# An antibody Fv against the CFEM domain of PGA10

The surface this Fv covers on the CFEM domain of PGA10, a GPI-anchored hemophore of Candida albicans, comprises a largely nonpolar patch, a loop bearing a glutamate, and helices mixing acidic and aliphatic residues. All structures and binding outcomes here are computed, and none has been measured.

Target: NAYTAYPSVAKTASINGFADKIYDQLPECAKECVKQSTSNTPCPYWDTGCLCVMPQFGGAIGDCVAKNCKGKEVDSVESLATSICSSAGVGEPYWMIPSSVSDALAKAANAA

Starting Fv: VH: EVQLVQSGAEVKKPGSSVKVSCKASGYYSIYDMISWVRQAPGQGLEWMGEIFLLFGIIYYAQKFQGRVTITADESTSTAYMELSSLRSEDTAVYYCARGNYREKYRGYWGQGTLVTVSS VL: NFMLTQPHSVSESPGKTVTISCTRSSGSIRKREVQWYQQRPGSAPTTVIYRDDERSSGVPDRFSGSIDSSSNSASLTISGLKTEDEADYYCQSRQRFKRVYVFGGGTKLTVL

The two are predicted to dock like this:
Amino acid sequence: NAYTAYPSVAKTASINGFADKIYDQLPECAKECVKQSTSNTPCPYWDTGCLCVMPQFGGAIGDCVAKNCKGKEVDSVESLATSICSSAGVGEPYWMIPSSVSDALAKAANAA
Amino acid sequence: EVQLVQSGAEVKKPGSSVKVSCKASGYYSIYDMISWVRQAPGQGLEWMGEIFLLFGIIYYAQKFQGRVTITADESTSTAYMELSSLRSEDTAVYYCARGNYREKYRGYWGQGTLVTVSS
Amino acid sequence: NFMLTQPHSVSESPGKTVTISCTRSSGSIRKREVQWYQQRPGSAPTTVIYRDDERSSGVPDRFSGSIDSSSNSASLTISGLKTEDEADYYCQSRQRFKRVYVFGGGTKLTVL
Repeated sequence: NAYTAYPSVAKTASINGFADKIYDQLPECAKECVKQSTSNTPCPYWDTGCLCVMPQFGGAIGDCVAKNCKGKEVDSVESLATSICSSAGVGEPYWMIPSSVSDALAKAANAA
Repeated sequence: EVQLVQSGAEVKKPGSSVKVSCKASGYYSIYDMISWVRQAPGQGLEWMGEIFLLFGIIYYAQKFQGRVTITADESTSTAYMELSSLRSEDTAVYYCARGNYREKYRGYWGQGTLVTVSS
Repeated sequence: NFMLTQPHSVSESPGKTVTISCTRSSGSIRKREVQWYQQRPGSAPTTVIYRDDERSSGVPDRFSGSIDSSSNSASLTISGLKTEDEADYYCQSRQRFKRVYVFGGGTKLTVL
């Protein structure tokens, strides 16, 4: 199974292709949120662009962010996610989440 | 090469429904997004909703929530927009527009379908 | 929930430069999420700019787009105006976190 046979990756910690590229820049409230499993997606764990378009992946992250972050913290996560997904070749809207998560994120972003 | 052809003009009575089709002359990609936009006479553009074909995920403008249904039939490369409980203010040209999240498509528009709602 | 405000009309002479503004009423103007559409009389709209500043295929390089965070606005600039540029122009952006889009009110460009 391609998803259980990871490619050779440098010794530095490897979370997934989305998280690895922005982890150090994330607000503390979001660092655990991006550690979502990729196993419910068809994506290799390193494939940033694939993960960006998976609503189950983005939704899990978004839901966690909505519960743990607020105001400018949500702004920061959004900006980083858009930047890395755009860099991975994904066009607008860059990343996918379910509508229910969108509502939660909007509420969290306005809460401070 | 990629063109969108919409169904013909329709005249409807208040309270009825209309279903406008939008057929690609080429093929739809599963990465395509089909948007519906309307324009009342002398007015600007108004976004109604969108379907993302890869997952069949549908988004609606709040104004139309509950009255609009957007669907697609990938086997015929045709998208549909159905607007129910029509009112005179729904008189407009209805456009479909095609985008693609792989950035090669920056928006192709159908020719428009005039829907006139009058008693 | 937001509005995009454009001047109702602008005019300028052939060969000159015009700028059409698009100001967002609430929430920050969203980078890489602004599109511009051209609609000639009697025709369907066409996309001229997407992702703030990227030209659609076939659009001359005299069309350019930009974002100004300090004024919370986007701009479409057309240099070297030609009579064929006479049209209505609409900006568009999406609601934060949601795949729900809003058009500006439109600007009628007259080339004298």

Numbering is sequential along each chain, rather than by an antibody scheme. Each mutant is built on, and compared with, the working design, the best so far.

## The nonpolar patch and the helical face

Heavy-chain I57L with R102Y may leave the Fv about equally potent at binding. Heavy-chain position 57 trades target Pro55 for Met96. Where heavy-chain Arg102 has no stable partner, tyrosine hydrogen-bonds to the backbone of target Gly49 and lies against Val53 and Val90. These contacts bring no net benefit, and neither substitution is kept.

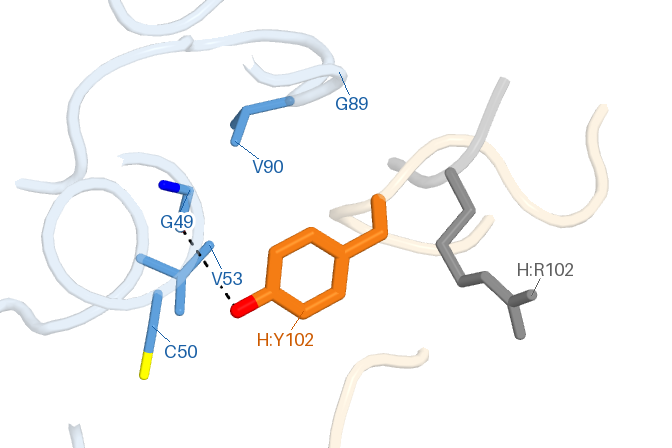
Heavy-chain R102Y, with the old side chain gray and the new orange, is shown beside target Gly49, Val53 and Val90 in blue. Only one of the repeated predictions is pictured each time, with dashes for its possible hydrogen bonds; the text goes by what most predictions agree on, which may be fewer bonds.

Under heavy-chain Y59N with light-chain R51Y, R96Y and K98N, predicted binding is far worse. The mutant cannot be placed reliably on the target. In the working design, the first two positions only graze it, whereas light-chain Arg96 forms salt bridges with target Asp75 and Glu78, and light-chain Lys98 with target Asp103. Losing these charge pairs is a plausible cause.

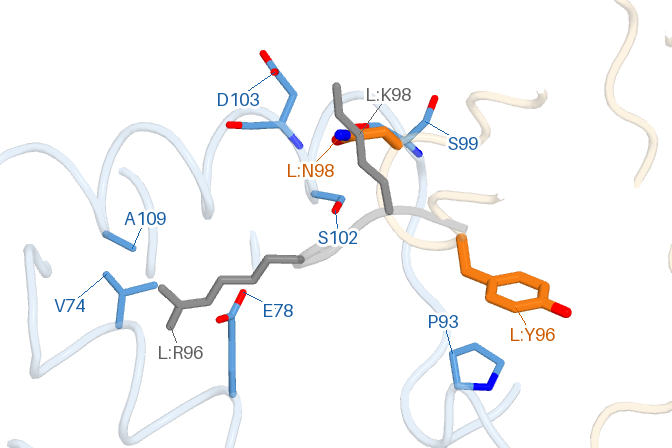
Light-chain K98N and R96Y are shown with target Glu78, Ser102 and Asp103.

Heavy-chain R102Y with light-chain R99H gives a predicted affinity gain and becomes the working design. The tyrosine again bonds to the backbone of target Gly49, here touching Gly89 and Val90, while the histidine keeps arginine's contact with target Pro93. A ring may suit the exposed backbone around these glycines, but R102Y brings no gain alongside I57L, so the credit belongs to the pair.

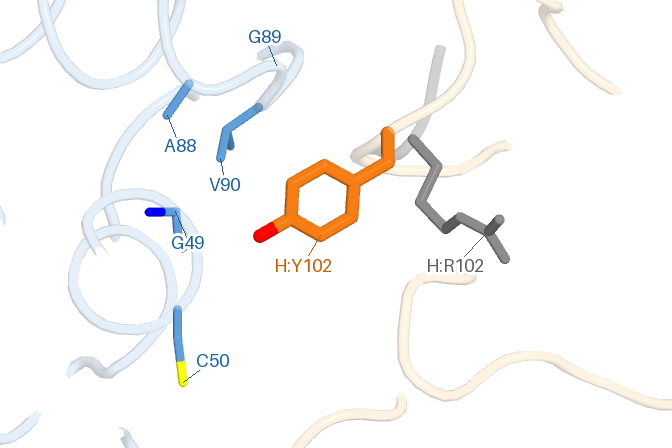
Heavy-chain R102Y is shown with target Gly49, Gly89 and Val90.

Heavy-chain Y31F, F52Y, I57L and I58T may make the Fv a more potent binder, and all four are carried forward. Heavy-chain Tyr52 keeps phenylalanine's contact with target Met96 and adds Pro93, while heavy-chain Leu57 stays on target Pro55. Neither of the other new residues makes a lasting contact. Aromatic rings sit well against proline, which may help, although no substitution is isolated.

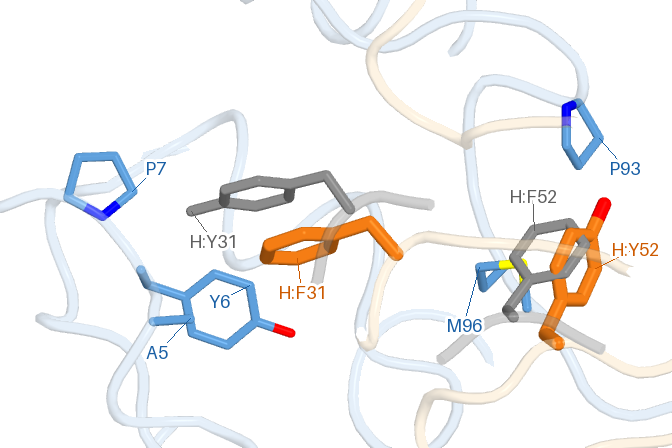
Heavy-chain F52Y and Y31F are shown with target Ala5, Pro93 and Met96.

## The glutamate loop and its flanks

Under heavy-chain Y101V with light-chain E33D and F97I, modelled binding is far worse. The valine retains a backbone hydrogen bond to target Gly91 but gives up most of tyrosine's reach across the loop. The aspartate stays near target Glu92 without resting on it. Light-chain Phe97 spans target Val74, Glu78, Trp95, Ser102, Leu105, Ala106 and Ala109, and the smaller isoleucine covers only part of that surface.

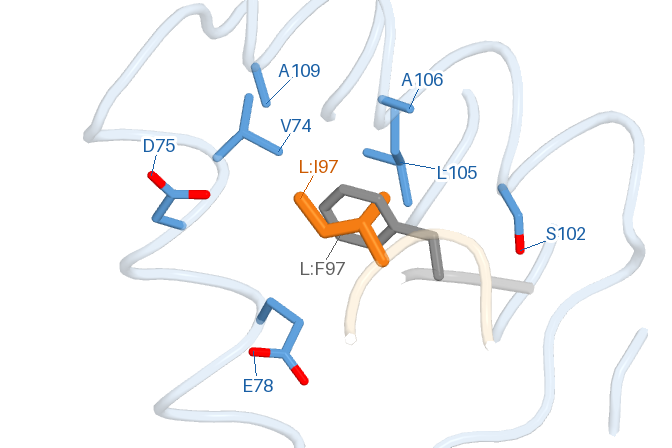
Light-chain F97I is shown with target Val74, Glu78, Leu105 and Ala109.

Heavy-chain Y101V, K104R and G107D with light-chain F97I give a probable loss of predicted affinity. Heavy-chain positions 104 and 107 have no settled contact before or after. Valine and isoleucine again cover less than the rings they replace, the isoleucine loses the backbone hydrogen bond to target Ser102, and the Fv shifts on the target.

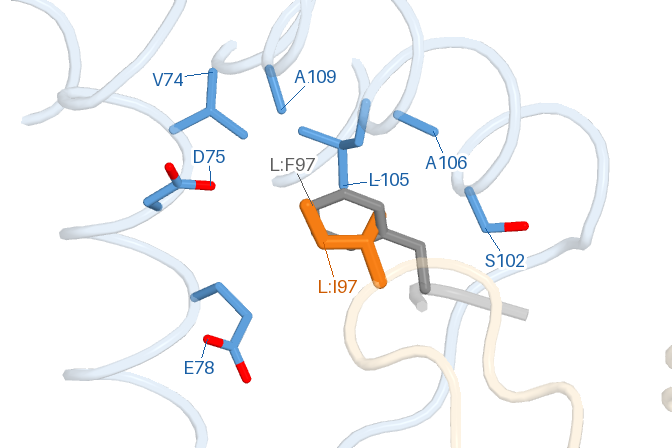
Light-chain F97I is shown with target Glu78, Ser102, Leu105 and Ala106.

Heavy-chain F55E with light-chain E33N may render the Fv less potent at binding. Heavy-chain Phe55 rests on target Met54 and Pro55, contacts that glutamate does not maintain. The asparagine removes a like charge beside target Glu92 but scarcely reaches that residue. Heavy-chain Tyr102 also loses its bond to target Gly49, so lost contacts may outweigh any electrostatic relief.

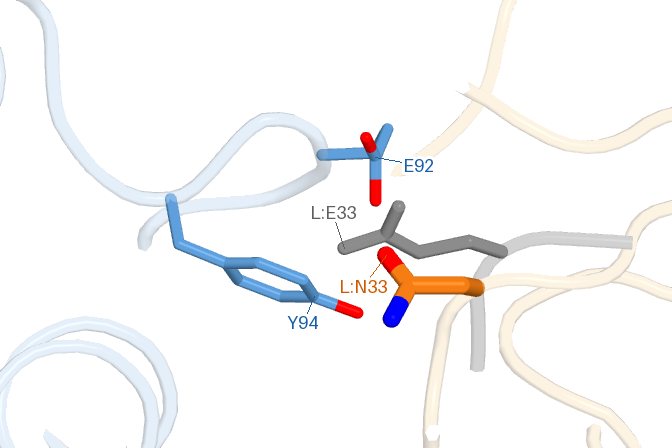
Light-chain E33N is shown with target Glu92 and Tyr94.

Under light-chain E33R, R94N and R96K, computed binding is far worse. No dependable complex emerges, so only the old contacts offer clues. R94N removes a salt bridge to target Glu92, and R96K keeps its charge but lacks the broad guanidinium group that pairs with target Asp75 and Glu78. A positive charge at light-chain position 33 does not rescue the combination.

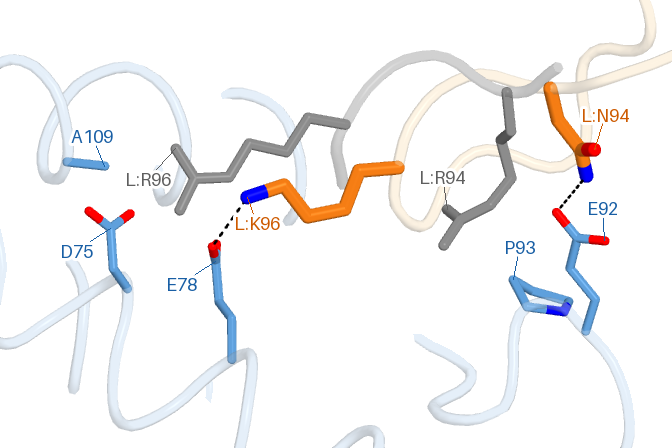
Light-chain R96K and R94N are shown with target Asp75, Glu78 and Glu92.

Light-chain E33H, R94S and F97I bring a large loss of predicted affinity, again with no trustworthy placement. Serine cannot reproduce the salt bridge to target Glu92, and isoleucine lacks the ring that spans the helices. Weakening both sites at once may explain the result, though the histidine's share is unknown.

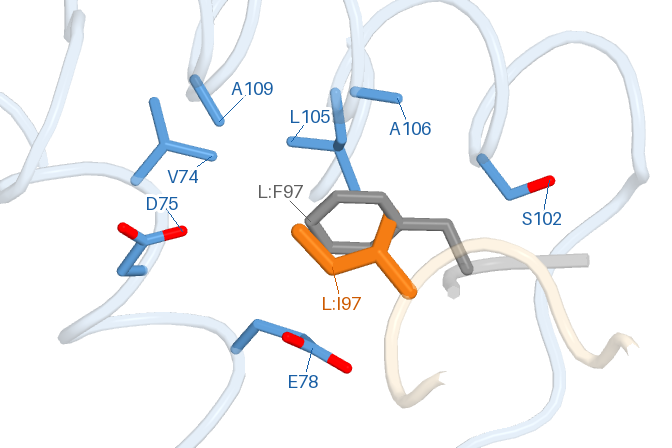
Light-chain F97I is shown with target Val74, Ser102, Leu105 and Ala109.

Heavy-chain Y101V with light-chain E33D may leave binding potency about unchanged, and the working design stands. Valine keeps target Val53 and the Gly91 backbone bond, so tyrosine's wider contacts appear dispensable here. Aspartate loses glutamate's packing against target Glu92 but remains close to its charge. Adding light-chain F97I to this pair gives the far worse mutant seen earlier, which isolates the value of Phe97 in this background.

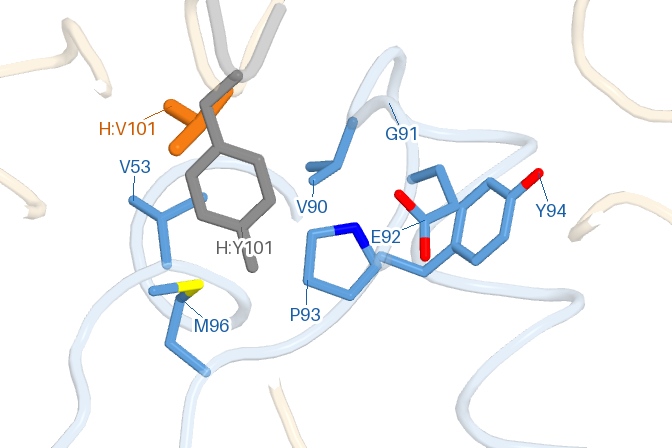
Heavy-chain Y101V is shown with target Val53, Gly91, Pro93 and Met96.

Under heavy-chain M33F with light-chain E33H, predicted binding is worse. The phenylalanine loses methionine's faint contact with target Glu92, and the histidine leaves Glu92 to hydrogen-bond with target Tyr94. Meanwhile, light-chain Arg32 loses its backbone bond to that tyrosine, and light-chain Arg30 its salt bridge to target Glu78. Again, removing an apparent repulsion does not ensure a gain.

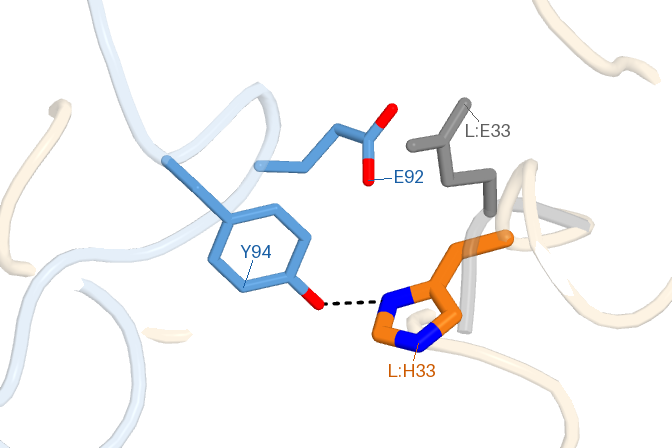
Light-chain E33H is shown with target Glu92 and Tyr94.

Heavy-chain Y101V with light-chain R32H and E33D yields a predicted affinity gain, and all three enter the working design. Only R32H separates this mutant from the neutral pair, so it makes the difference in this background. Yet histidine gives up arginine's backbone bond to target Tyr94 and merely brushes Glu92. Its effect seems indirect: light-chain Asp33 now nestles against both target residues and hydrogen-bonds with each, despite the like charge. The valine still holds target Val53 and Gly91.

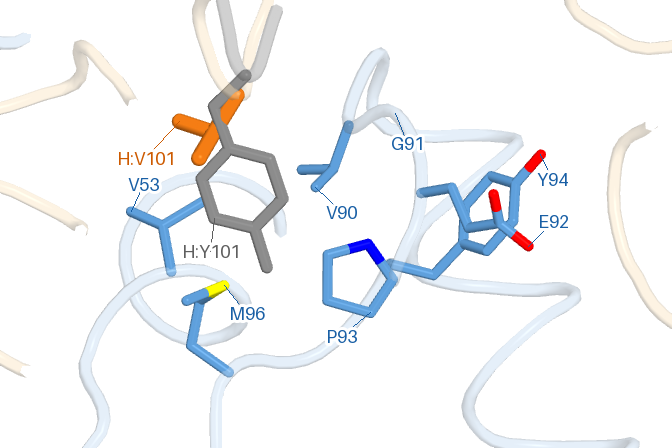
Heavy-chain Y101V is shown with target Val53, Gly91, Glu92 and Tyr94.

## The patch's rim and the surface between the helices

Heavy-chain F55D with K104R may leave the Fv equally potent at binding, and neither is kept. Phenylalanine lies against target Pro55 and Gln56, whereas aspartate only skims Pro55. The arginine, unlike lysine, reaches target Gly89 and Gly91. The two effects may cancel, or both may be small.

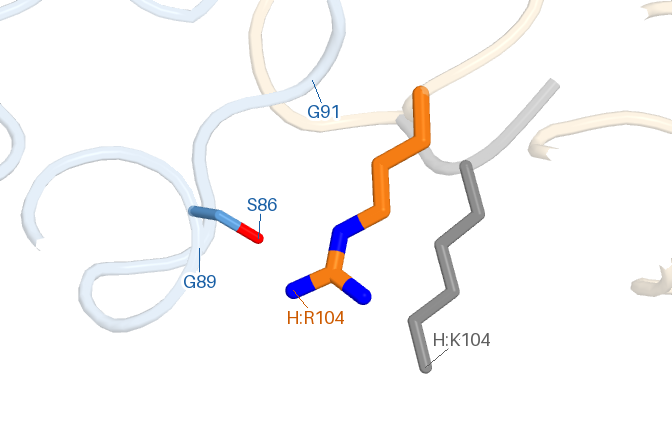
Heavy-chain K104R is shown with target Ser86, Gly89 and Gly91.

Under light-chain D33N and F97K, binding is expected to be far worse. Asparagine preserves aspartate's hydrogen bonds with target Glu92 and Tyr94. Lysine gains salt bridges to target Asp75 and Glu78 but abandons Val74, Leu105 and Ala106, while light-chain Arg96 loses its own bridge to target Glu78. New charge pairs apparently cannot replace the ring's nonpolar contact.

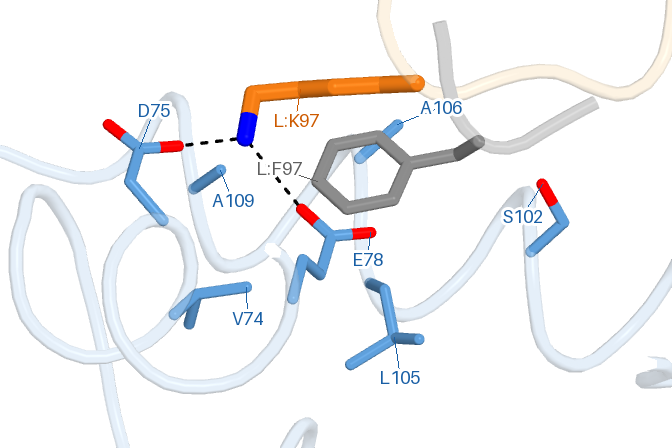
Light-chain F97K is shown with target Val74, Asp75, Glu78 and Leu105.

## The interface as a whole

The best design carries heavy-chain Y31F, F52Y, I57L, I58T, Y101V and R102Y with light-chain R32H, E33D and R99H. It is predicted to bind far better than the starting Fv, in a confidently modelled complex.

Its sequence: VH: EVQLVQSGAEVKKPGSSVKVSCKASGYYSIFDMISWVRQAPGQGLEWMGEIYLLFGLTYYAQKFQGRVTITADESTSTAYMELSSLRSEDTAVYYCARGNVYEKYRGYWGQGTLVTVSS VL: NFMLTQPHSVSESPGKTVTISCTRSSGSIRKHDVQWYQQRPGSAPTTVIYRDDERSSGVPDRFSGSIDSSSNSASLTISGLKTEDEADYYCQSRQRFKHVYVFGGGTKLTVL

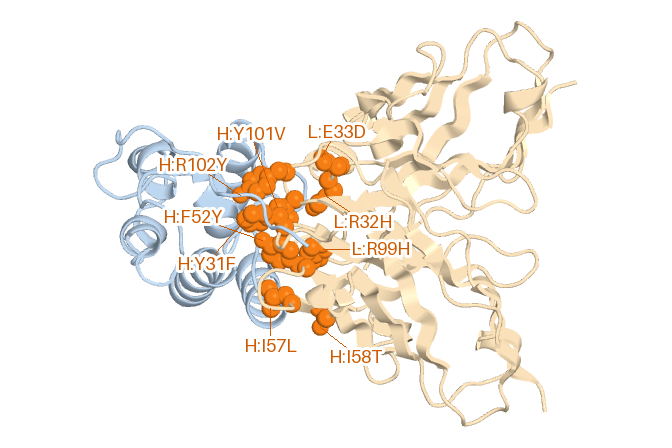
The whole complex shows the target in pale blue and the Fv in pale orange, with side chains that differ from the start as orange spheres.

On the target's helices, the predictions favor an aromatic ring at light-chain 97, flanked by Arg96 and Lys98 to meet target Asp75, Glu78 and Asp103. At the loop, they favor light-chain Arg94 opposite target Glu92, with light-chain His32 and Asp33 together. Heavy-chain 101 bonds through its backbone and can be as small as valine. Around the nonpolar patch, the favored combinations place tyrosines at heavy-chain 52 and 102, each offering a ring for packing and a hydrogen bond to the target's backbone.

The predictions disfavor combinations that put isoleucine or lysine at light-chain 97 or replace light-chain Arg94 or Arg96. They also give no support for removing the acid at light-chain 33 merely because it lies near another acid.